The target is a DUF4251 domain-containing protein from Bacteroidota.

Target sequence: MKFLITLLFVMPICAFAQDCSFKKVKDQFSQEPKITSGFVPFNSSKLNIEADAKEIHFLFVLGNTGEMKCFEDGSTLQIAFEGTNTKAFLRNTGSMNCDGYFDVSFKNTPTTTSYLNRMTTHKIKSLVFTGNNKAVTTITLSDDQKELFKQLATCIATESKTLIK

Starting minibinder sequence: GSLLGAIDEFLPELGYKEQQALEDDINEDNGTLEIDARHIKTGEDIEIFIKARKSAPENASVKVEYMKNEKKKKELIDFVKKAAVEHL

Backbone model:
């Protein structure tokens, strides 16, 4: 019985051959189900993607590259995409901080929002964060990072729908 | 100035703040602009869809979804159409 359970668990992981296995957790306060990627490094920064029944969050934690990164509710993220002149403009939905935390939120709906959908269909070329005092942080993604972000967006857009009541 | 910038400056006069925007070739012919905005006090979410042509900005198509206040909706549509002529 133990070997059958172990074999079955390993077999689904091998069958997918991709990094779409988000961890299922419960919100510590509300006890509502959530899924999370955990922190995924890119350059000197990291990204955590988390969804509940209502919202999908991309939490960016920008690395300290010699300057303190301060963000507030007026702070913005501009995303440029490959293969198109499309630009996305997103406001910080996270708390004010000087630790480089920048959160963006999309609604979790049966039809994927156009903002998240664009990240599933096109590779991100660059991220431009504008924080306090007009401080700009520009991140250009490597080819591997562009593929990773597109894969993570595709995975969360699909898997988050299982949380909708 | 840009069309998105003009709309961002106007929205607070109606009580809204832009949350997200997706700009697709808006300074070209057949450009589009999608804006999600939220009412600062009530949390009401609205969506603004603009289809515009730089060569004929007076013909911009403007749709506003989910906005309950019809007077403000008309004001927003009228503003966006005027802004398209000015900024495209």
């Amino acid at each position: 019985m133990k070997f059958l359970i172990t074999l079955l668990f390993v077999m689904p992981i091998c069958a997918f051959a991709q990094d779409c296995s988000f961890k299922k957790v419960k919100d510590q306060f509300s006890q509502e189900p959530k899924i999370t990627s955990g922190f995924v490094p890119f350059n000197s920064s990291k990204l955590n993607i988390e969804a509940d029944a209502k919202e999908i969050h991309f939490l960016f934690v920008l690395g300290n590259t010699g300057e303190m990164k301060c963000f507030e509710d007026g702070s913005t993220l501009q995303i440029a995409f490959e293969g198109t002149n499309t630009k996305a403009f997103l406001r910080n939905t996270g708390s004010m901080n000087c630790d480089g935390y920048f959160d963006v939120s999309f609604k979790n709906t049966p039809t994927t929002t156009s903002y998240l959908n664009r990240m599933t269909t096109h590779k991100i070329k660059s991220l431009v964060f504008t924080g306090n005092n007009k401080a700009v942080t520009t991140i250009t993604l490597s080819d591997d990072q562009k593929e990773l972000f597109k894969q993570l967006a595709t995975c969360i857009a699909t898997e988050s729908k299982t949380l909708i009541k | 100035g840009s069309l998105l910038g003009a709309i961002d400056e106007f929205l607070p006069e109606l009580g809204y703040k832009e949350q997200q925007a997706l700009e697709d070739d808006i300074n070209e012919d057949n450009g589009t602009l999608e804006i999600d905005a939220r009412h600062i006090k009530t949390g009401e979410d609205i969506e603004i869809f603009i289809k515009a042509r730089k060569s004929a900005p007076e013909n911009a198509s403007v749709k506003v979804e989910y906005m309950k206040n019809e007077k403000k909706k008309k004001e927003l549509i009228d503003f966006v159409k005027k802004a398209a002529v000015e900024h495209l």

All structures here are computed, and every verdict on binding is a prediction drawn from a modelled interface, not a measurement.

The first candidate makes Ala21Tyr and Glu23Gln in the binder's first strand, and it is expected to be a weaker binder than the starting design. Both positions keep their backbone hydrogen bonds, to target Phe89 and Lys87 respectively. However, Gln23 lacks the glutamate's contact with Phe89, and Leu4, in the binder's first helix, loses that ring too. The bulky tyrosine may crowd its neighbours. The starting design remains the template.

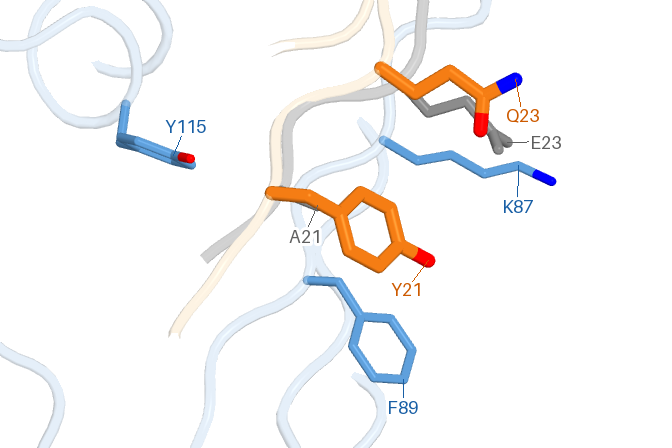
Ala21Tyr and Glu23Gln beside target Lys87, Phe89 and Tyr115, with old side chains gray, new ones orange and target residues blue. In every panel, a dashed line is a polar contact in that particular model; the text follows the consensus of the predictions, so the two can differ.

With Glu18Asp, Gln20Tyr, Leu22Asp and Glu23Tyr, the modelled interaction gets much weaker, and the binder cannot be placed reliably. In the template, Leu22 lies among target Thr86, Ala88, Ser114 and Tyr115. An aspartate there would be a charge shielded from water, a plausible cost, though any of the four substitutions could contribute.

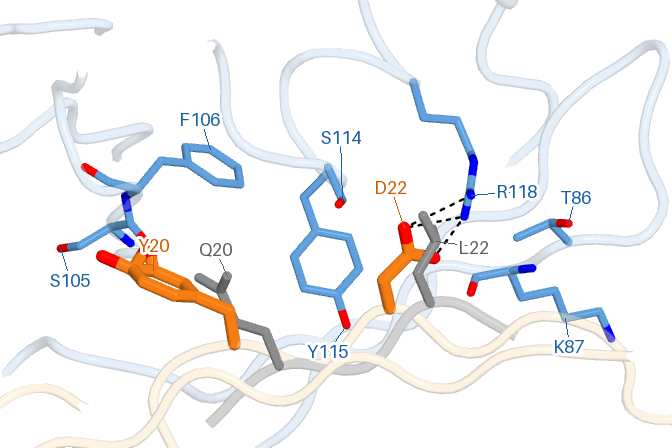
Gln20Tyr and Leu22Asp, with target residues including Thr86, Phe106 and Tyr115.

A candidate carrying Ala21Arg and Leu22Lys is predicted to bind far more weakly. Arg21 still meets target Phe89, but binder Leu4 no longer does. Lys22 gives up the leucine's contact with target Ala88 and brings a positive charge near target Arg118, which probably repels it. The salt bridge from binder Glu18 to target Arg91 also disappears.

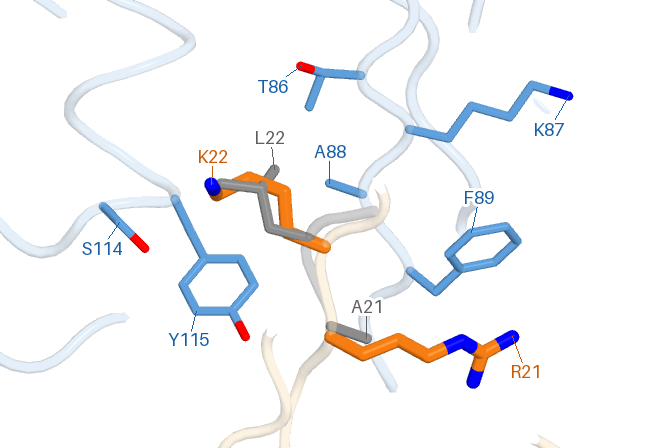
Leu22Lys and Ala21Arg near target Ala88, Phe89 and Tyr115.

Gln19Asp, Gln20Glu and Leu22Pro, together with Ala56Asn in a binder loop, give what is expected to be a much weaker binder. No trustworthy complex emerges. The template's first strand pairs through its backbone with target Lys87, Phe89 and Arg91, and proline, with its constrained backbone and missing amide hydrogen, could distort that strand.

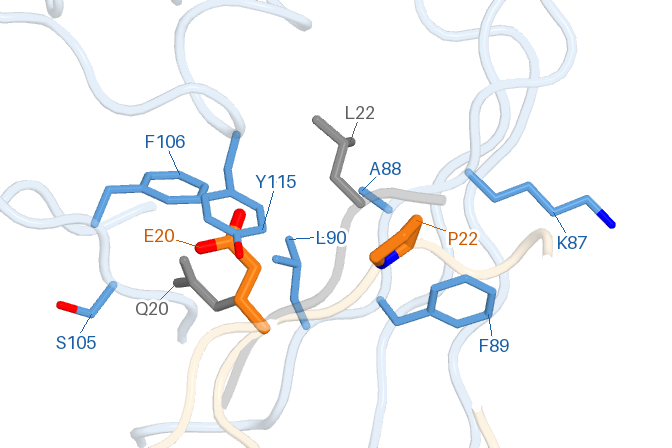
Gln20Glu and Leu22Pro laid onto the template's pose, near target Ala88, Leu90 and Tyr115.

Combining Ala21Phe with Ile35Leu makes the modelled interaction far weaker. Position 35, in the binder's second strand, only grazes target Tyr115 with either side chain. Phe21 keeps the alanine's contacts with target Phe89, but binder Leu4 loses that ring, and binder Gln20 loses its hydrogen bond to the backbone of target Ser105. The same losses accompany Tyr21, suggesting there is little room at position 21.

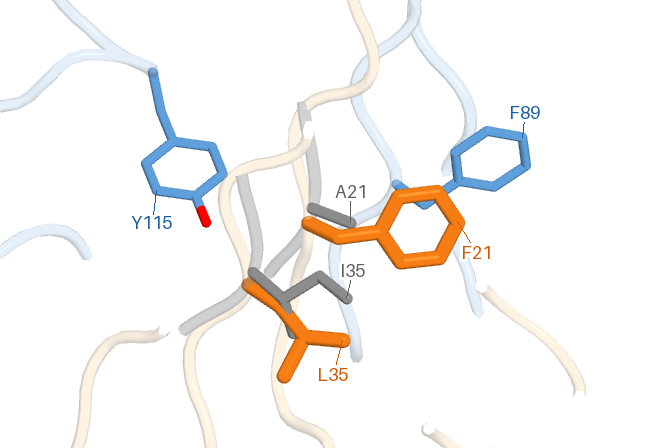
Ala21Phe and Ile35Leu with target Phe89 and Tyr115.

The candidate with Gln20Arg and Leu22Ser is predicted to bind more weakly. Arg20 finds a salt bridge with target Glu55 and a hydrogen bond to target Ser105, but abandons the glutamine's contacts with Leu90, Phe106 and Tyr115. Ser22 reaches only Tyr115. The new polar bonds apparently do not repay the lost packing, and the template is still the starting design.

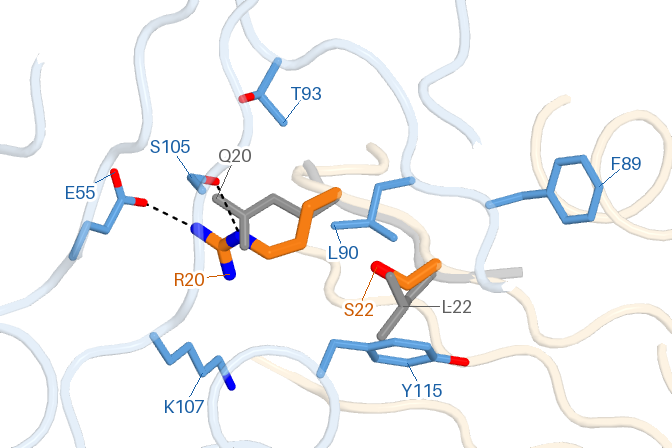
Gln20Arg and Leu22Ser near target Glu55, Ser105 and Tyr115, with the old binder laid onto the new pose.

Lys17Gln, Glu18Gln, Glu23Leu and Asp25Glu, all in the binder's first strand, produce a candidate expected to be a stronger binder. Gln17 replaces the lysine's salt bridge to target Asp73 with a hydrogen bond, and rests against target Arg91 without setting a like charge beside it. Gln18 gives up a salt bridge to Arg91, while Glu25 still hydrogen-bonds with target Asn85. Leu23 keeps the glutamate's contacts but offers target Phe89 a nonpolar surface. Reduced repulsion and a better partner for the ring could both help, though neither is tested alone. This candidate becomes the template.

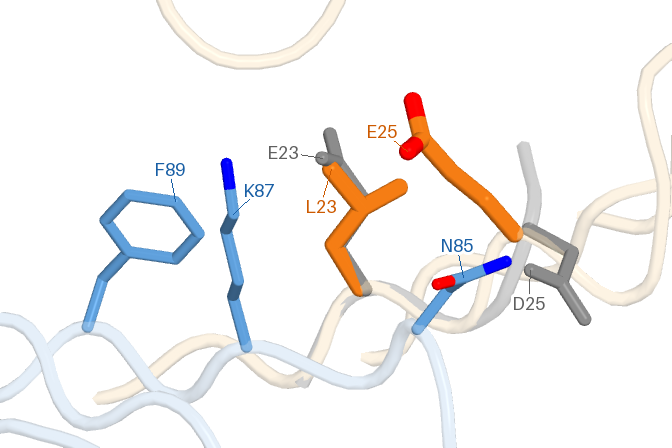
Glu23Leu and Asp25Glu beside target Asn85, Lys87 and Phe89.

Adding Gln20Ala and Asp24Glu makes the modelled interaction stronger. Ala20 touches only target Tyr115, shedding the glutamine's contacts with Leu90, Ser105 and Phe106, so those are evidently dispensable here. In the template, Asp24 hydrogen-bonds to target Thr86 but lacks the salt bridge to target Arg118 seen at the start. The longer Glu24 lies against Thr86 and restores that bridge, and binder Glu25 engages target Asn85 more fully. The extra reach may explain the gain, but the substitutions share the credit. Both pass into the new template.

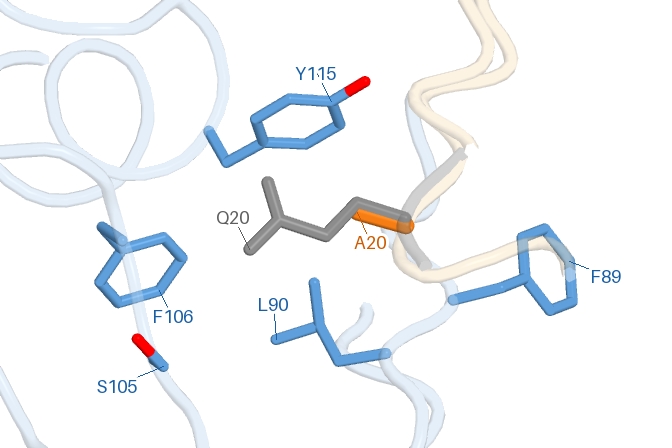
Gln20Ala with target Leu90, Ser105, Phe106 and Tyr115.

With Gln18Glu, Leu22Glu, Leu23Lys and Glu24Tyr, the binder is predicted to bind much more weakly and has no dependable placement on the target. Both leucines become charged, and position 24 loses the acid that pairs with target Arg118. Stripping so much from the middle of the strand is a likely cause.

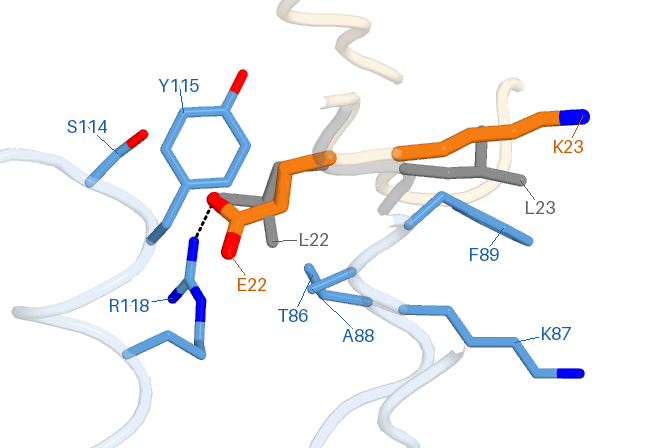
Leu22Glu and Leu23Lys near target Thr86, Phe89, Tyr115 and Arg118.

Gln17Ile, Leu22Tyr, Glu34Trp and Arg38Glu together make the modelled interaction much weaker. Tyr22 keeps the leucine's partners, reaches target Arg118 and hydrogen-bonds to the backbone of target Tyr115. Yet binder Glu24 loses its bridge to Arg118 and binder Glu25 its hydrogen bonds to target Asn85, perhaps because the ring pushes that end of the strand away. Ile17 and Trp34 also forfeit hydrogen bonds to target Asp73 and Ser114, respectively. Position 38 stays peripheral.

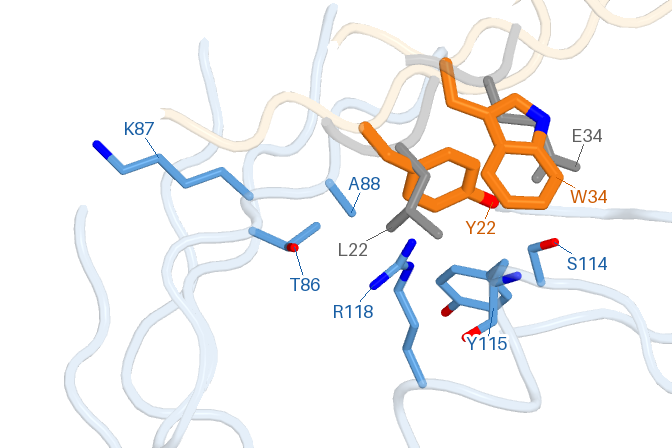
Leu22Tyr and Glu34Trp among target Thr86, Ser114, Tyr115 and Arg118.

A candidate bearing Ala21Ile, Leu23His, Glu34Asp and Asp36Trp is expected to be a far weaker binder. Its placement is too uncertain to read contacts from. In the template, second-strand Glu34 and Asp36 hydrogen-bond to Ser114 and Tyr115 on a target helix. A shorter acid and a bulky ring could upset those bonds, while the other two substitutions alter the surface facing target Phe89.

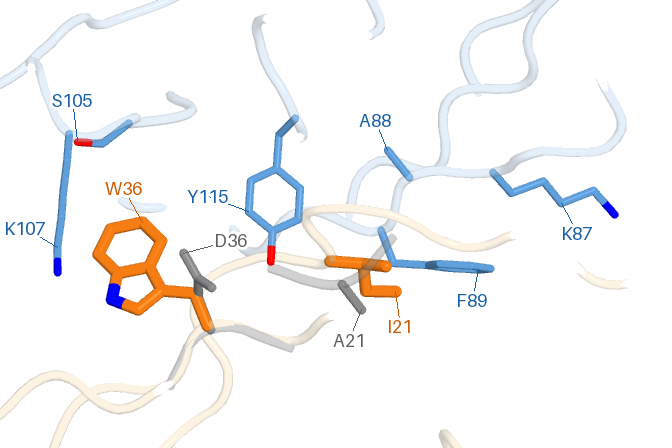
Asp36Trp and Ala21Ile laid onto the template's pose, near target Phe89, Lys107 and Tyr115.

The modelled interaction gets far weaker with Leu4Phe, Ala21Ile, Leu22Phe and Asp45Glu. Ile21 still touches target Phe89, but binder Phe4 and Leu23 do not. Phe22 trades target Thr86 and Ser114 for Arg118, whose salt bridge shifts from binder Glu24 to Glu34. In the third strand, Glu45 hydrogen-bonds to the backbone of target Lys107 but loses the aspartate's salt bridge with it. The larger side chains seem to disturb an already close fit.

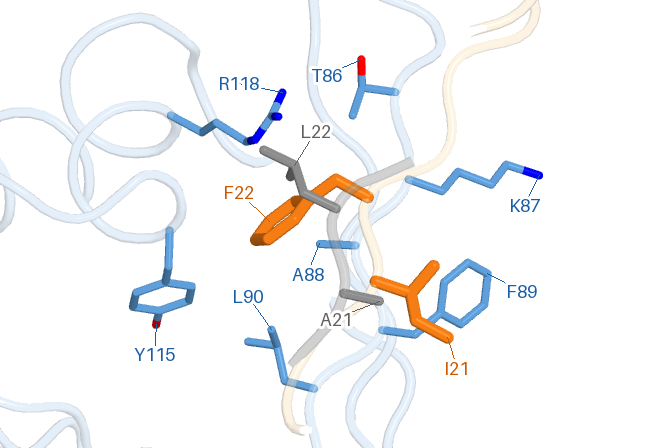
Leu22Phe and Ala21Ile beside target Ala88, Phe89, Tyr115 and Arg118.

Leu4Asn, Gln17Gly, Leu22Met and Glu25Lys yield a candidate predicted to bind more weakly. Flexible Met22 keeps all of the leucine's partners and adds target Arg118, so the cost may lie elsewhere. Asn4 only brushes target Phe89, which binder Leu23 also loses. Gly17 no longer reaches target Asp73 or Arg91, and Lys25 keeps the backbone pairing with target Asn85 but drops the additional hydrogen bond.

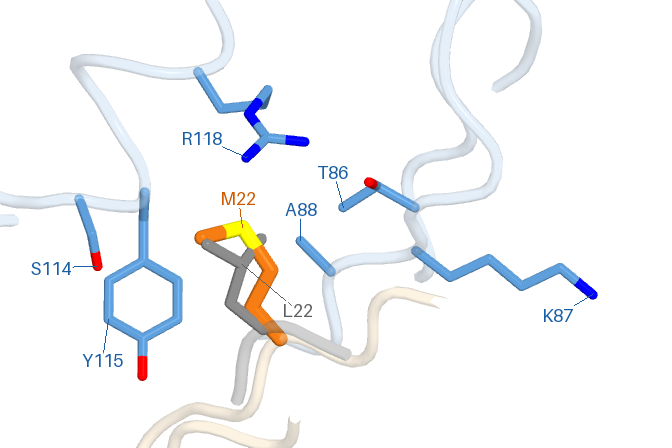
Leu22Met with target Thr86, Ala88, Ser114, Tyr115 and Arg118.

With Gln19Arg, Ala21Asp, Leu23Phe and Glu25Met, the candidate is expected to be a much weaker binder. Arg19 forms a salt bridge with target Asp73, but sits near the positive target Arg91, and binder Gln17 loses its own bond to Asp73. Asp21 and Phe23 retain their backbone hydrogen bonds, yet neither they nor binder Leu4 lie against target Phe89. Met25 scarcely reaches target Asn85. Backbone pairing appears insufficient without the side-chain fit around it.

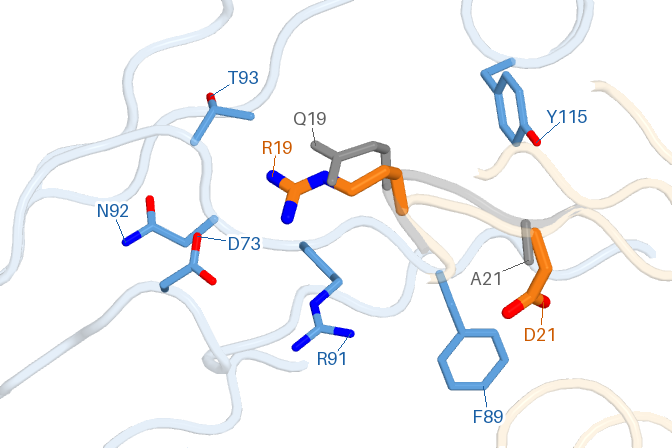
Gln19Arg and Ala21Asp near target Asp73, Phe89 and Arg91.

Ala21Glu paired with Glu24Val is predicted to bind far more weakly, and the model settles on no credible arrangement. Glutamate would put a larger, charged group against target Phe89, while valine cannot form the salt bridge with target Arg118. Either could account for the result.

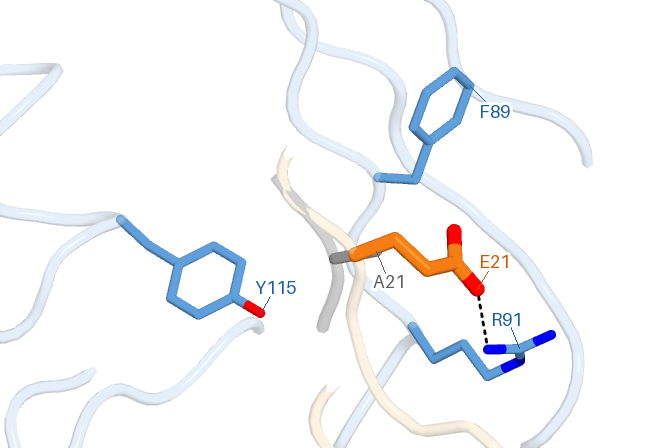
Ala21Glu with target Phe89, Arg91 and Tyr115.

For Gln19Phe, Leu23Thr, Glu24Gln and Glu34Val, the modelled interaction gets much weaker. Phe19 and Thr23 preserve the contacts of the residues they replace. Neutral Gln24, however, loses the bridge to target Arg118 and only skims the surface, and binder Glu25 loses its hydrogen bonds to target Asn85. Val34 cannot hydrogen-bond to target Ser114, and binder Gln17 lets go of target Asp73. The charge at position 24 may help hold its end of the strand down.

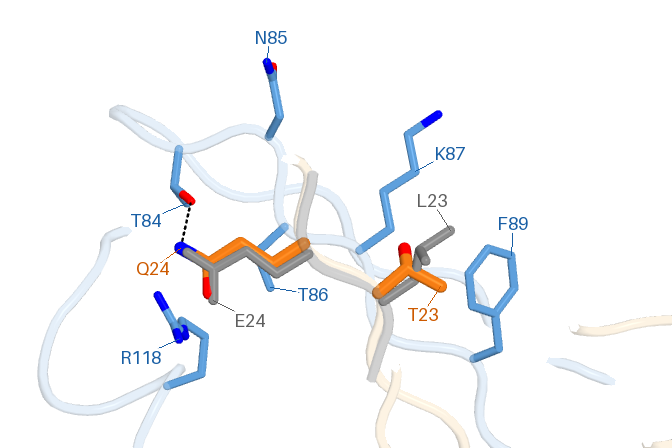
Leu23Thr and Glu24Gln beside target Asn85, Thr86, Phe89 and Arg118.

Asp8Glu, in the binder's first helix, and Val64Ile, in its fourth strand, leave the modelled interaction essentially unchanged. Neither position makes a lasting contact with the target before or after. Binder Gln17 loses its hydrogen bond to target Asp73 at no evident cost, suggesting that bond matters little. The template is kept.

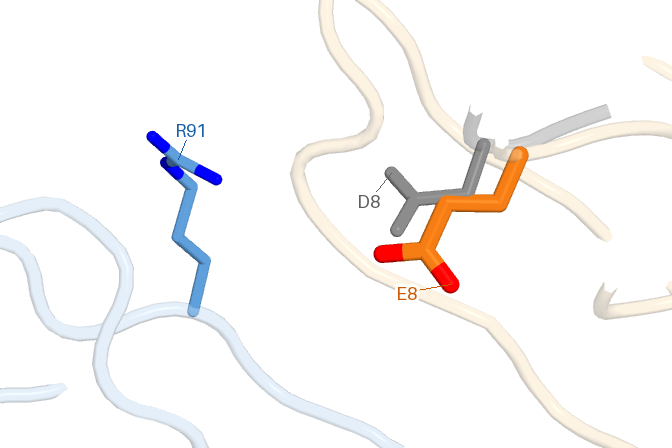
Asp8Glu with target Arg91.

The best design overall carries Lys17Gln, Glu18Gln, Gln20Ala, Glu23Leu, Asp24Glu and Asp25Glu. It is predicted to bind more tightly than the starting design, and its interface is modelled with confidence.

Final sequence: GSLLGAIDEFLPELGYQQQAALLEEINEDNGTLEIDARHIKTGEDIEIFIKARKSAPENASVKVEYMKNEKKKKELIDFVKKAAVEHL

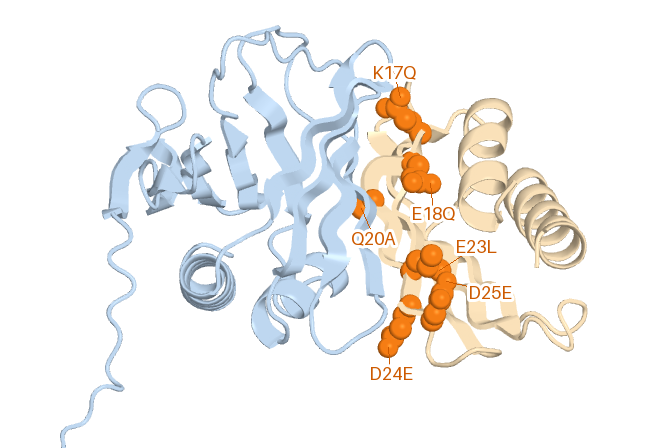
The whole final complex, with the target pale blue, the binder pale orange and side chains that differ from the start as orange spheres.

The predictions favor a binder strand whose positions 19, 21, 23 and 25 pair by backbone with target Arg91, Phe89, Lys87 and Asn85. Around Phe89 they favor a small alanine at binder position 21, flanked by Leu4 and Leu23. On the strand's other face, they favor leucine at 22, fitted among target Thr86, Ala88, Ser114 and Tyr115, while alanine suffices at 20. Every candidate that replaces Ala21 or Leu22 is predicted to bind more weakly, although each also carries other substitutions.

Around this core, the favored binder side chains are polar: Glu24 for target Arg118, Glu25 for Asn85, Glu34 for Ser114, Asp36 for Tyr115, Asp45 for Lys107, and neutral Gln17 beside Arg91. The predictions argue against bulk or charge at 21, against charge, proline, serine or aromatic rings at 22, against removing the acid at 24, and against positive charges near target Arg91 or Arg118. They favor preserving this close fit over adding new contacts that disturb it.